Designing an antibody against pyocin activator protein PrtN

Near its amino terminus, PrtN mixes oily side chains with amides and charges. An antibody binding here must cover the nonpolar surface while replacing the hydrogen bonds that the polar groups make with water. Nothing here has been assayed: all structures and effects on binding are a model's predictions.

Target: MNTAFLLMAKYNGTPIIPAQQVCDDFFPHLTLVKFLRKISDGQIPLPLVRIEASQKSAKGVHLQDLAEYLDARRSEAQREFQQMYG

Starting antibody Fv: VH: QVQLVQSGAEVKKPGSSVKVSCKASGGTLRNYIVSWVRQAPGQGLEWMGGIGPTLDITNYAQKFQGRVTITADESTSTAYMELSSLRSEDTAVYYCARTLKERVDGRIPNSLALAIWGQGTTVTVSS VL: QSALTQPASVSASPGQSITISCTGTSSDVVDYDGVSWYQQHPGKAPKLLIFDVSRRPSGVSHRFSGSKSGNTASLTISGLQAEDEADYYCASLDSNAALVFGTGTKVTVL

Predicted starting complex, target first:
Amino acid sequence: MNTAFLLMAKYNGTPIIPAQQVCDDFFPHLTLVKFLRKISDGQIPLPLVRIEASQKSAKGVHLQDLAEYLDARRSEAQREFQQMYG
Amino acid sequence: QVQLVQSGAEVKKPGSSVKVSCKASGGTLRNYIVSWVRQAPGQGLEWMGGIGPTLDITNYAQKFQGRVTITADESTSTAYMELSSLRSEDTAVYYCARTLKERVDGRIPNSLALAIWGQGTTVTVSS
Amino acid sequence: QSALTQPASVSASPGQSITISCTGTSSDVVDYDGVSWYQQHPGKAPKLLIFDVSRRPSGVSHRFSGSKSGNTASLTISGLQAEDEADYYCASLDSNAALVFGTGTKVTVL
Repeated sequence: MNTAFLLMAKYNGTPIIPAQQVCDDFFPHLTLVKFLRKISDGQIPLPLVRIEASQKSAKGVHLQDLAEYLDARRSEAQREFQQMYG
Repeated sequence: QVQLVQSGAEVKKPGSSVKVSCKASGGTLRNYIVSWVRQAPGQGLEWMGGIGPTLDITNYAQKFQGRVTITADESTSTAYMELSSLRSEDTAVYYCARTLKERVDGRIPNSLALAIWGQGTTVTVSS
Repeated sequence: QSALTQPASVSASPGQSITISCTGTSSDVVDYDGVSWYQQHPGKAPKLLIFDVSRRPSGVSHRFSGSKSGNTASLTISGLQAEDEADYYCASLDSNAALVFGTGTKVTVL
């Protein structure tokens, strides 16, 4: 499975995806504020990228970091499934 | 107005390789996906693979895995497709195509829609 | 090889409407929210008509519309004109992020 290419197809080759769009697409149970807080608390291991140097600049997620996160979640789910039903 | 201009027709012998170029004129390949699609005579469209040039991330159709190599040079706005170990059934028109960047309700479309197509490159494989 | 099945041909008279179906044969192959449609005249490159099931790119006639129901996407051409005589292909992503084209439909204007 080529998760990075899937994400490129989803985001039309955009390398840094706005945090709001990542939240809407993959964390629909969270508001943006909650999503960003869970990232800063370490509960969601996704690095945030500031698009500009400003502290108030819009934040995004690098496409390859998102791909790695999703692959890790898939690997964990597969391990859990094998332990329960394996 | 963006155009994709492909290299000229090729006649090749079985067992050889072909490399087709696709240059973006009046635009860029940055932050787009470029796909290669072929069409054998009288047949339908067949996706071979694609590349996101900015991050150099590729994907290939399983049928062509191991025979096709897709690359891009972002500085020259040019993508390339090389097909090796050519056979007579590889005789086809080869198209490059670039994805759509039109936003829908302020969001990036979630499909691999191919908006801009090259003129096609005919590759003929014969003895 | 294609998991997206289209009728081989469809014909109608000028001014009539036609609908071309595009049916997935496996849930692993078709992204029903991302279906696109292409028109191809003989000897020409394909032209994008519809993306995201029902959206038209700038410059495409409102006579072309797209929809979906279940595992079937549809392209409707209303007010059929002679220049609509062409081949039409649907496309969608499979679970491996490979673009899959439908089998193609030849439209004949009678």

H: and L: mark heavy- and light-chain residues, numbered sequentially along each chain; residues without a prefix belong to the target. The best design so far is the working design, initially the starting Fv, which the model cannot place reliably.

1. What follows from changing H:Asn31 to Glu and H:Ile33 to Val in CDR-H1, and H:Ile57 to Phe in CDR-H2? Result: Predicted binding is reduced, and the starting design stays. Neither version docks convincingly, so contacts cannot explain the difference.

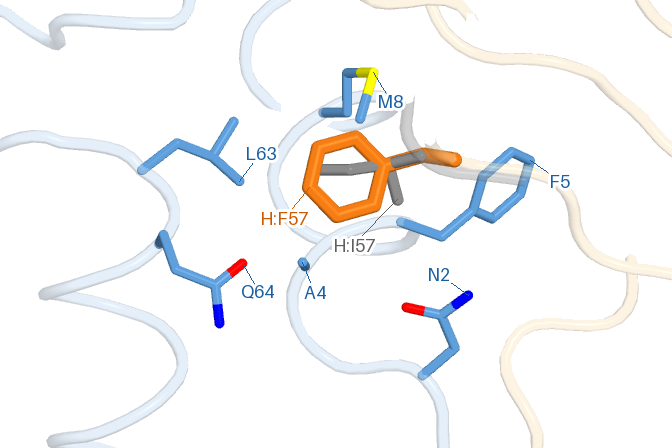
H:Ile57 to Phe near Phe5 and Met8, with old side chains gray, new ones orange and target residues blue. Here and below, any dashes link polar atoms that lie close in one sampled model; the description keeps to bonds found in a majority of the models.

2. How does the design fare with H:Tyr32 to Gln in CDR-H1, plus H:Pro109 to Tyr and H:Ser111 to Asn in CDR-H3? Result: The modelled interaction gets stronger, and all three changes carry forward. A defined pose appears, with H:Tyr109 lying against Lys10 and Tyr11 and hydrogen-bonding to Asp25. H:Asn111 pairs backbones with Ala9, while H:Gln32 makes no lasting contact. No single change can be credited.

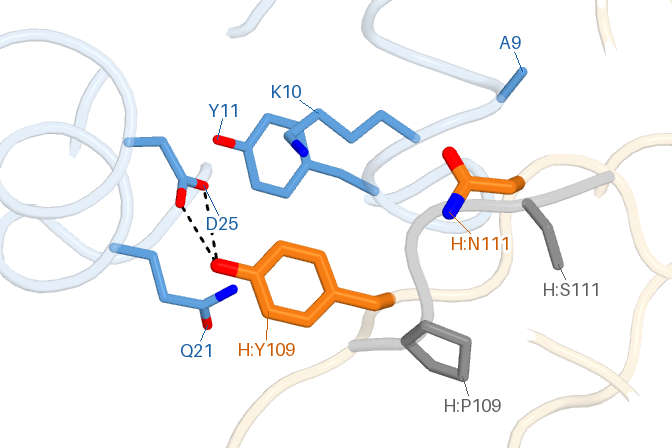
H:Pro109 to Tyr and H:Ser111 to Asn, with Ala9, Lys10, Tyr11 and Asp25.

3. What about H:Ile33 to Leu, with H:Lys101 to Gln and H:Asn111 to His in CDR-H3? Result: This design is predicted to bind more weakly and is dropped. H:Ile33 had nestled against Phe5, Met8, Asn12 and Gly13, H:Lys101 had grazed Asn12 and Thr14, and H:Asn111 had bonded to Ala9. The pose becomes uncertain, perhaps because leucine branches differently from isoleucine.

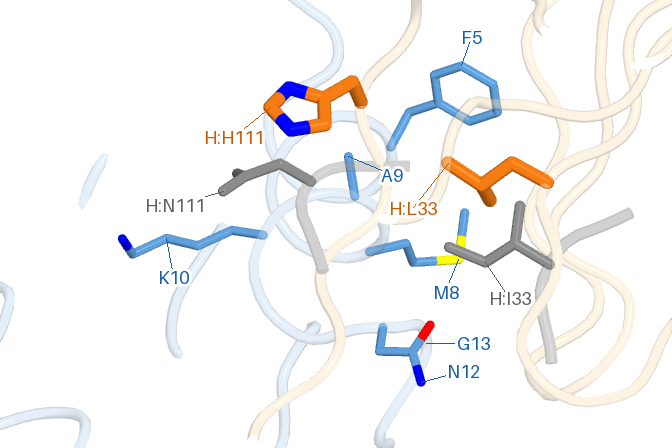
H:Ile33 to Leu and H:Asn111 to His, with Phe5, Met8 and Ala9.

4. What happens with H:Leu55 to Ile in CDR-H2, and H:Ile108 to Leu and H:Tyr109 to His in CDR-H3? Result: The set is predicted to be neutral and is not kept. Position 55 retains Pro15 and trades His62 for Met8. H:Leu108 still covers Tyr11 and Thr14, adding a backbone hydrogen bond to Gln21. H:His109 loses Tyr11 and Asp25, but H:Asn110 gains a bond to Asn12, so losses and gains may cancel.

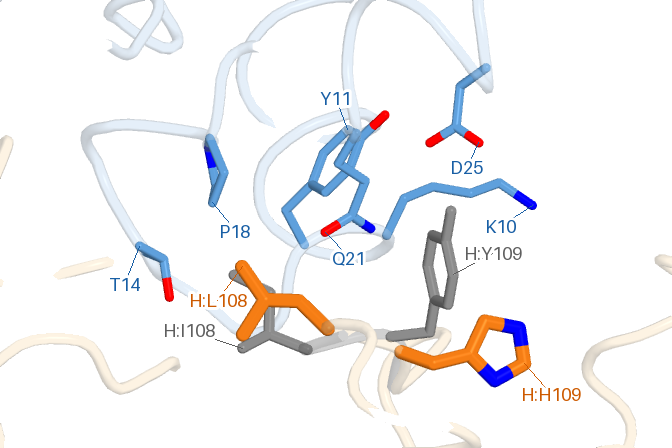
H:Ile108 to Leu and H:Tyr109 to His, with Lys10, Tyr11, Thr14 and Asp25.

5. What is the effect of H:Asn31 to Asp, with H:Gly50 to Phe and H:Thr58 to Ser in CDR-H2? Result: The design ranks lower and is discarded. Before, H:Asn31 rested on Pro15, H:Gly50 skimmed Phe5, and the H:Thr58 backbone bonded to Asn2. No reliable pose remains; a ring replacing glycine may crowd Phe5.

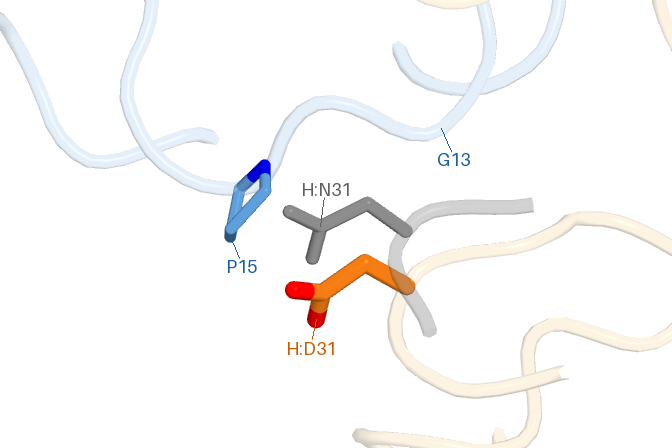
H:Asn31 to Asp, overlaid on the earlier design's pose beside Gly13 and Pro15.

6. How do H:Gly50 to Leu and H:Asn59 to Val in CDR-H2 fare alongside H:Glu102 to Val in CDR-H3? Result: Predicted binding is greatly reduced, and none is kept. H:Asn59 had lain against Asn2 and Phe5, whereas H:Glu102 had no stable partner. Placement again becomes uncertain, consistent with a lack of room at position 50.

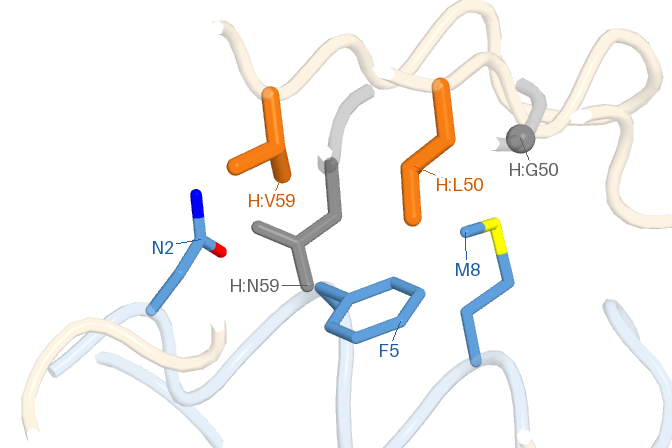
H:Asn59 to Val and H:Gly50 to Leu, with Asn2, Phe5 and Met8.

7. What comes of H:Arg107 to Lys with H:Ile108 to Leu, both in CDR-H3? Result: Predicted binding is essentially unchanged, and the working design stands. Lysine keeps the positive charge, the salt bridge to Asp24 and the contact with Gln21. Leucine preserves the packing on Tyr11 and Thr14 and adds a backbone bond with Asn12.

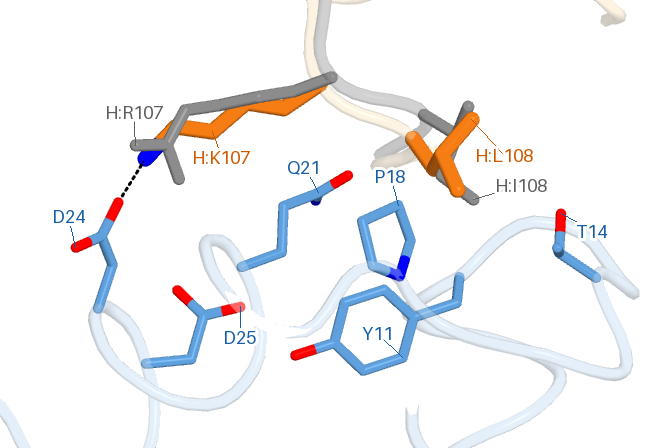
H:Arg107 to Lys and H:Ile108 to Leu, with Tyr11, Thr14, Gln21 and Asp24.

8. What does H:Asn110 to Gln do on its own in CDR-H3? Result: It is predicted to be beneficial and is adopted. Asparagine simply leaned on Asn12. Glutamine, one methylene longer, hydrogen-bonds to it, touches Ala9 and pairs backbones with that residue. The extra reach probably helps, although contacts also shift elsewhere: framework H:Trp47, for example, leaves Phe5.

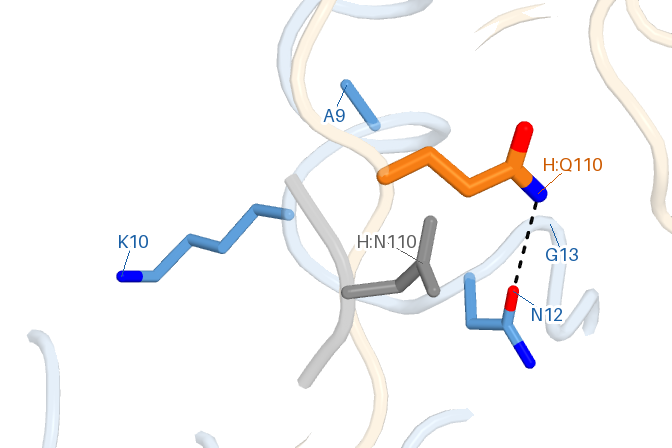
H:Asn110 to Gln, with Ala9, Lys10, Asn12 and Gly13.

9. How does CDR-H3 respond to H:Leu100 to Ser and H:Tyr109 to Phe? Result: Predicted binding is improved, and both changes stay. H:Leu100 had no consistent contact, whereas H:Ser100 bonds to Asn12 through its backbone, perhaps because a smaller side chain lets the loop settle. Position 109 goes from packing against Lys10 to brushing Lys10 and Gln21. H:Trp47 regains Phe5.

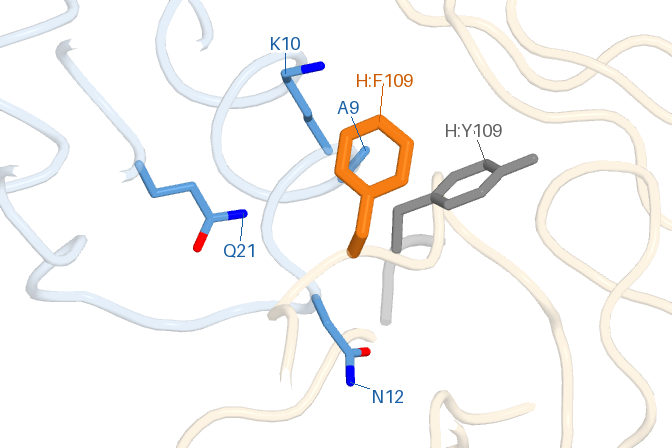
H:Tyr109 to Phe, with Lys10, Asn12 and Gln21.

10. What follows from H:Ile33 to Tyr and H:Ile108 to Pro? Result: The modelled interaction gets much weaker, and both are rejected. H:Ile33 had fitted against Phe5, Met8 and Gly13; H:Ile108 had covered Tyr11, Thr14 and Pro18, with a backbone bond to Gln21. The pose is no longer dependable. Tyrosine may fit poorly, and proline restricts the backbone and removes its NH donor.

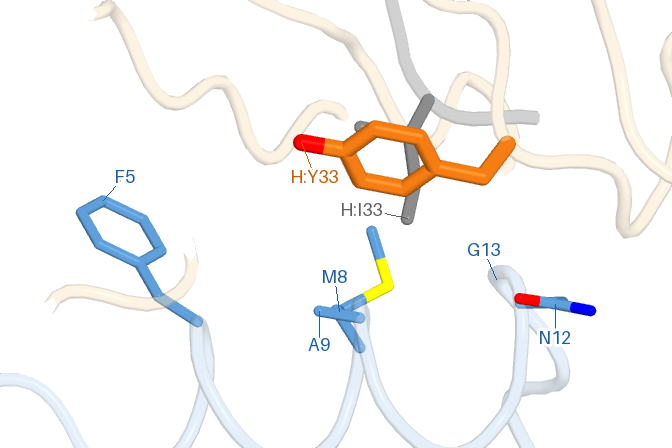
H:Ile33 to Tyr, with Phe5, Met8 and Gly13.

11. What about H:Asn59 to Ser, H:Phe109 to Pro and H:Asn111 to Ser? Result: This design is predicted to bind more tightly and becomes the working design, with positions 109 and 111 back at their starting residues. H:Ser59 keeps Phe5 but releases Asn2, which L:Ala97 now touches. H:Pro109 replaces glancing contacts with a backbone bond to Asn12. H:Ser111 and H:Leu112 lose their backbone bonds with Ala9, so the contacts do not clearly explain the gain.

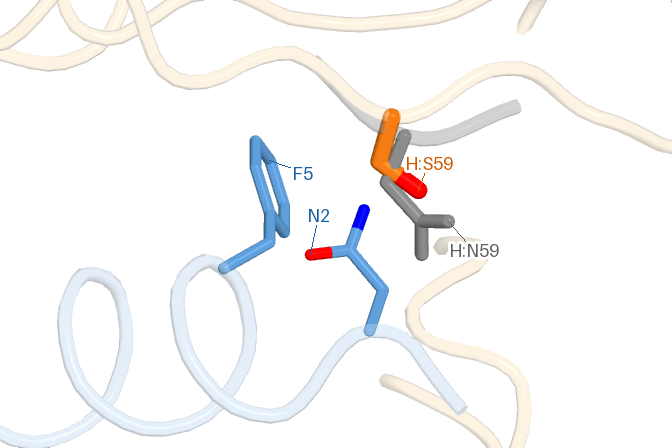
H:Asn59 to Ser, with Asn2 and Phe5.

12. What happens with H:Ile108 to Val and H:Leu112 to Glu in CDR-H3? Result: The pair is predicted to be strongly deleterious and is dropped. H:Ile108 had rested on Asn12 and H:Leu112 on Phe5; now the model finds no convincing placement. Burying a carboxylate against a nonpolar ring is a plausible cause, though valine may contribute.

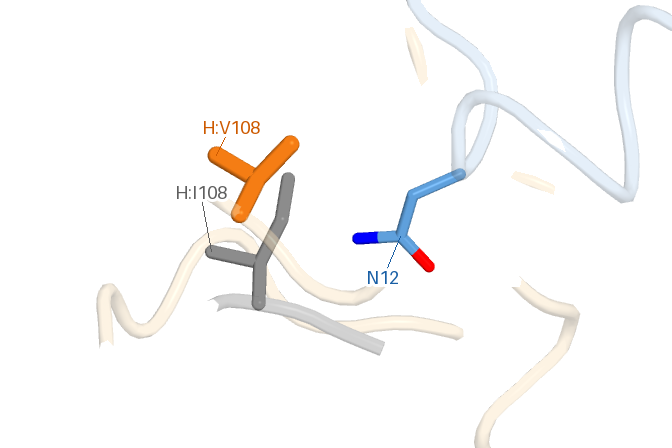
H:Ile108 to Val, beside Asn12.

13. How does the design fare with H:Gly50 to Leu, H:Ser111 to Thr and H:Leu112 to Ser? Result: It ranks far lower and is set aside. The pose moves. H:Thr111 turns light contacts into hydrogen bonds with Ala9 and packing on Ala9 and Asn12, but positions 50 and 112 lose Phe5, and H:Ile33 loses Phe5 and Met8. The new bonds apparently cannot replace that hydrophobic packing.

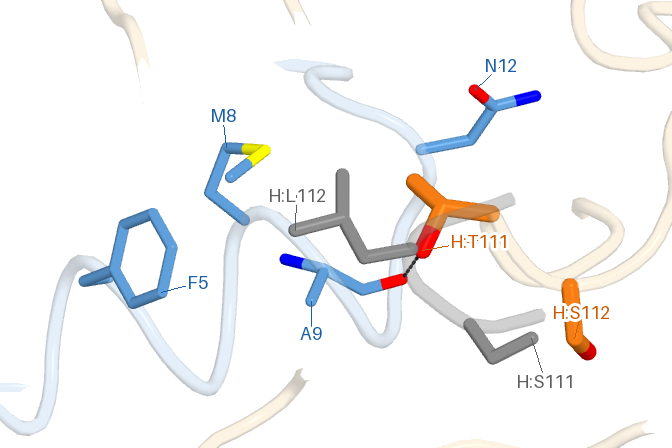
H:Ser111 to Thr and H:Leu112 to Ser, with Phe5, Met8, Ala9 and Asn12.

14. What comes of H:Ile33 to Leu, H:Ser100 to Asn and, in CDR-L3, L:Ala97 to Val? Result: Predicted binding is sharply reduced, so the working design remains. H:Ile33 had covered Phe5, Met8 and Gly13, H:Ser100 had bonded to Asn12, and L:Ala97 had sat against Asn2, Phe5 and Leu6. No trustworthy pose survives, and any of these reshaped or enlarged side chains could be responsible.

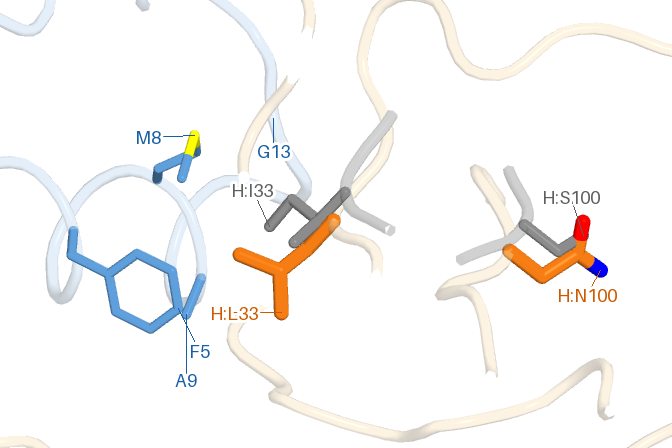
H:Ile33 to Leu and H:Ser100 to Asn, with Phe5, Met8 and Gly13.

15. What does L:Leu93 to Val do alone in CDR-L3? Result: It is predicted to be neutral and is not adopted. Leucine only grazes Phe5, Leu6 and Ala9, and the shorter valine still brushes the last two. So light a contact with Phe5 seems dispensable.

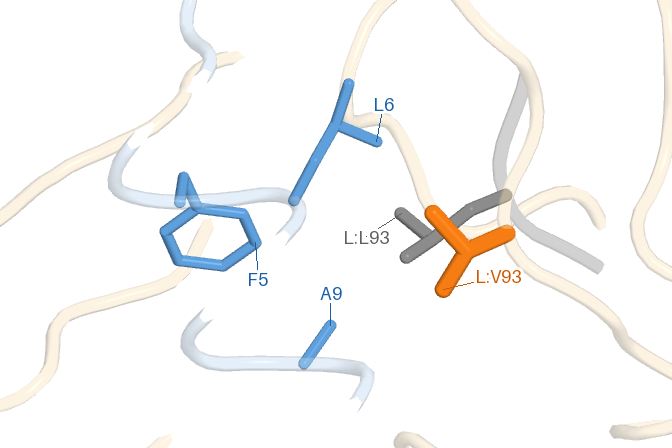
L:Leu93 to Val, with Phe5, Leu6 and Ala9.

16. What is the effect of H:Ile51 to Val and H:Ile57 to Leu in CDR-H2, with L:Leu93 to Phe? Result: This design is predicted to bind much more weakly and is rejected. Position 51 loses a faint touch on Met8, and position 57 keeps Ala4 and Met8 but loses Phe5 and Gln64. L:Phe93 presses on Phe5 and Ala9, while H:Ile33 and H:Leu112 lose Phe5. Disturbed packing around that ring probably outweighs a salt bridge gained between H:Arg107 and Asp24.

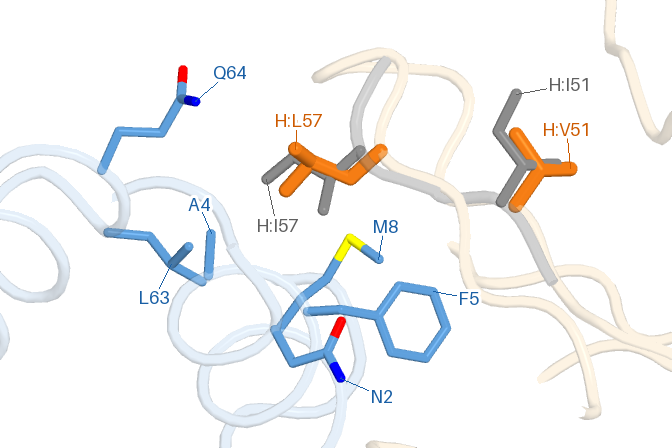
H:Ile57 to Leu and H:Ile51 to Val, with Ala4, Phe5, Met8 and Gln64.

Design 11 is the best overall, ranking far above the start with a moderately confident predicted interface. It differs from the start at H:Gln32, H:Ser59, H:Ser100 and H:Gln110.

Final design: VH: QVQLVQSGAEVKKPGSSVKVSCKASGGTLRNQIVSWVRQAPGQGLEWMGGIGPTLDITSYAQKFQGRVTITADESTSTAYMELSSLRSEDTAVYYCARTSKERVDGRIPQSLALAIWGQGTTVTVSS VL: QSALTQPASVSASPGQSITISCTGTSSDVVDYDGVSWYQQHPGKAPKLLIFDVSRRPSGVSHRFSGSKSGNTASLTISGLQAEDEADYYCASLDSNAALVFGTGTKVTVL

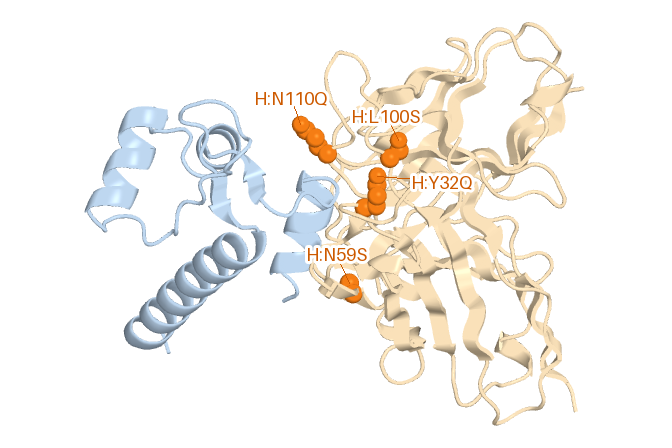
The final complex, with the target pale blue, the binder pale orange and side chains that differ from the start as orange spheres.

The predictions favor a close-fitting, largely nonpolar surface around Phe5 and Met8. H:Ile33 and H:Ile57 touch both, H:Trp47, H:Ser59, H:Leu112 and L:Ala97 surround Phe5, and H:Leu55 covers Pro15, His62 and Leu63. The polar residues suit hydrogen-bonding partners: Asn12 meets H:Lys101 and the backbones of H:Ser100 and H:Pro109, and Asn2 meets the backbone of H:Thr58. Glutamine at H:110 is the only gain isolated by a single change, although it is not among the final design's main contacts.

The predictions also argue against bulk at H:Gly50, polar replacements for H:Leu112, and even conservative swaps of H:Ile33 or H:Ile57. Those changes always came with others, so their individual costs remain inferences.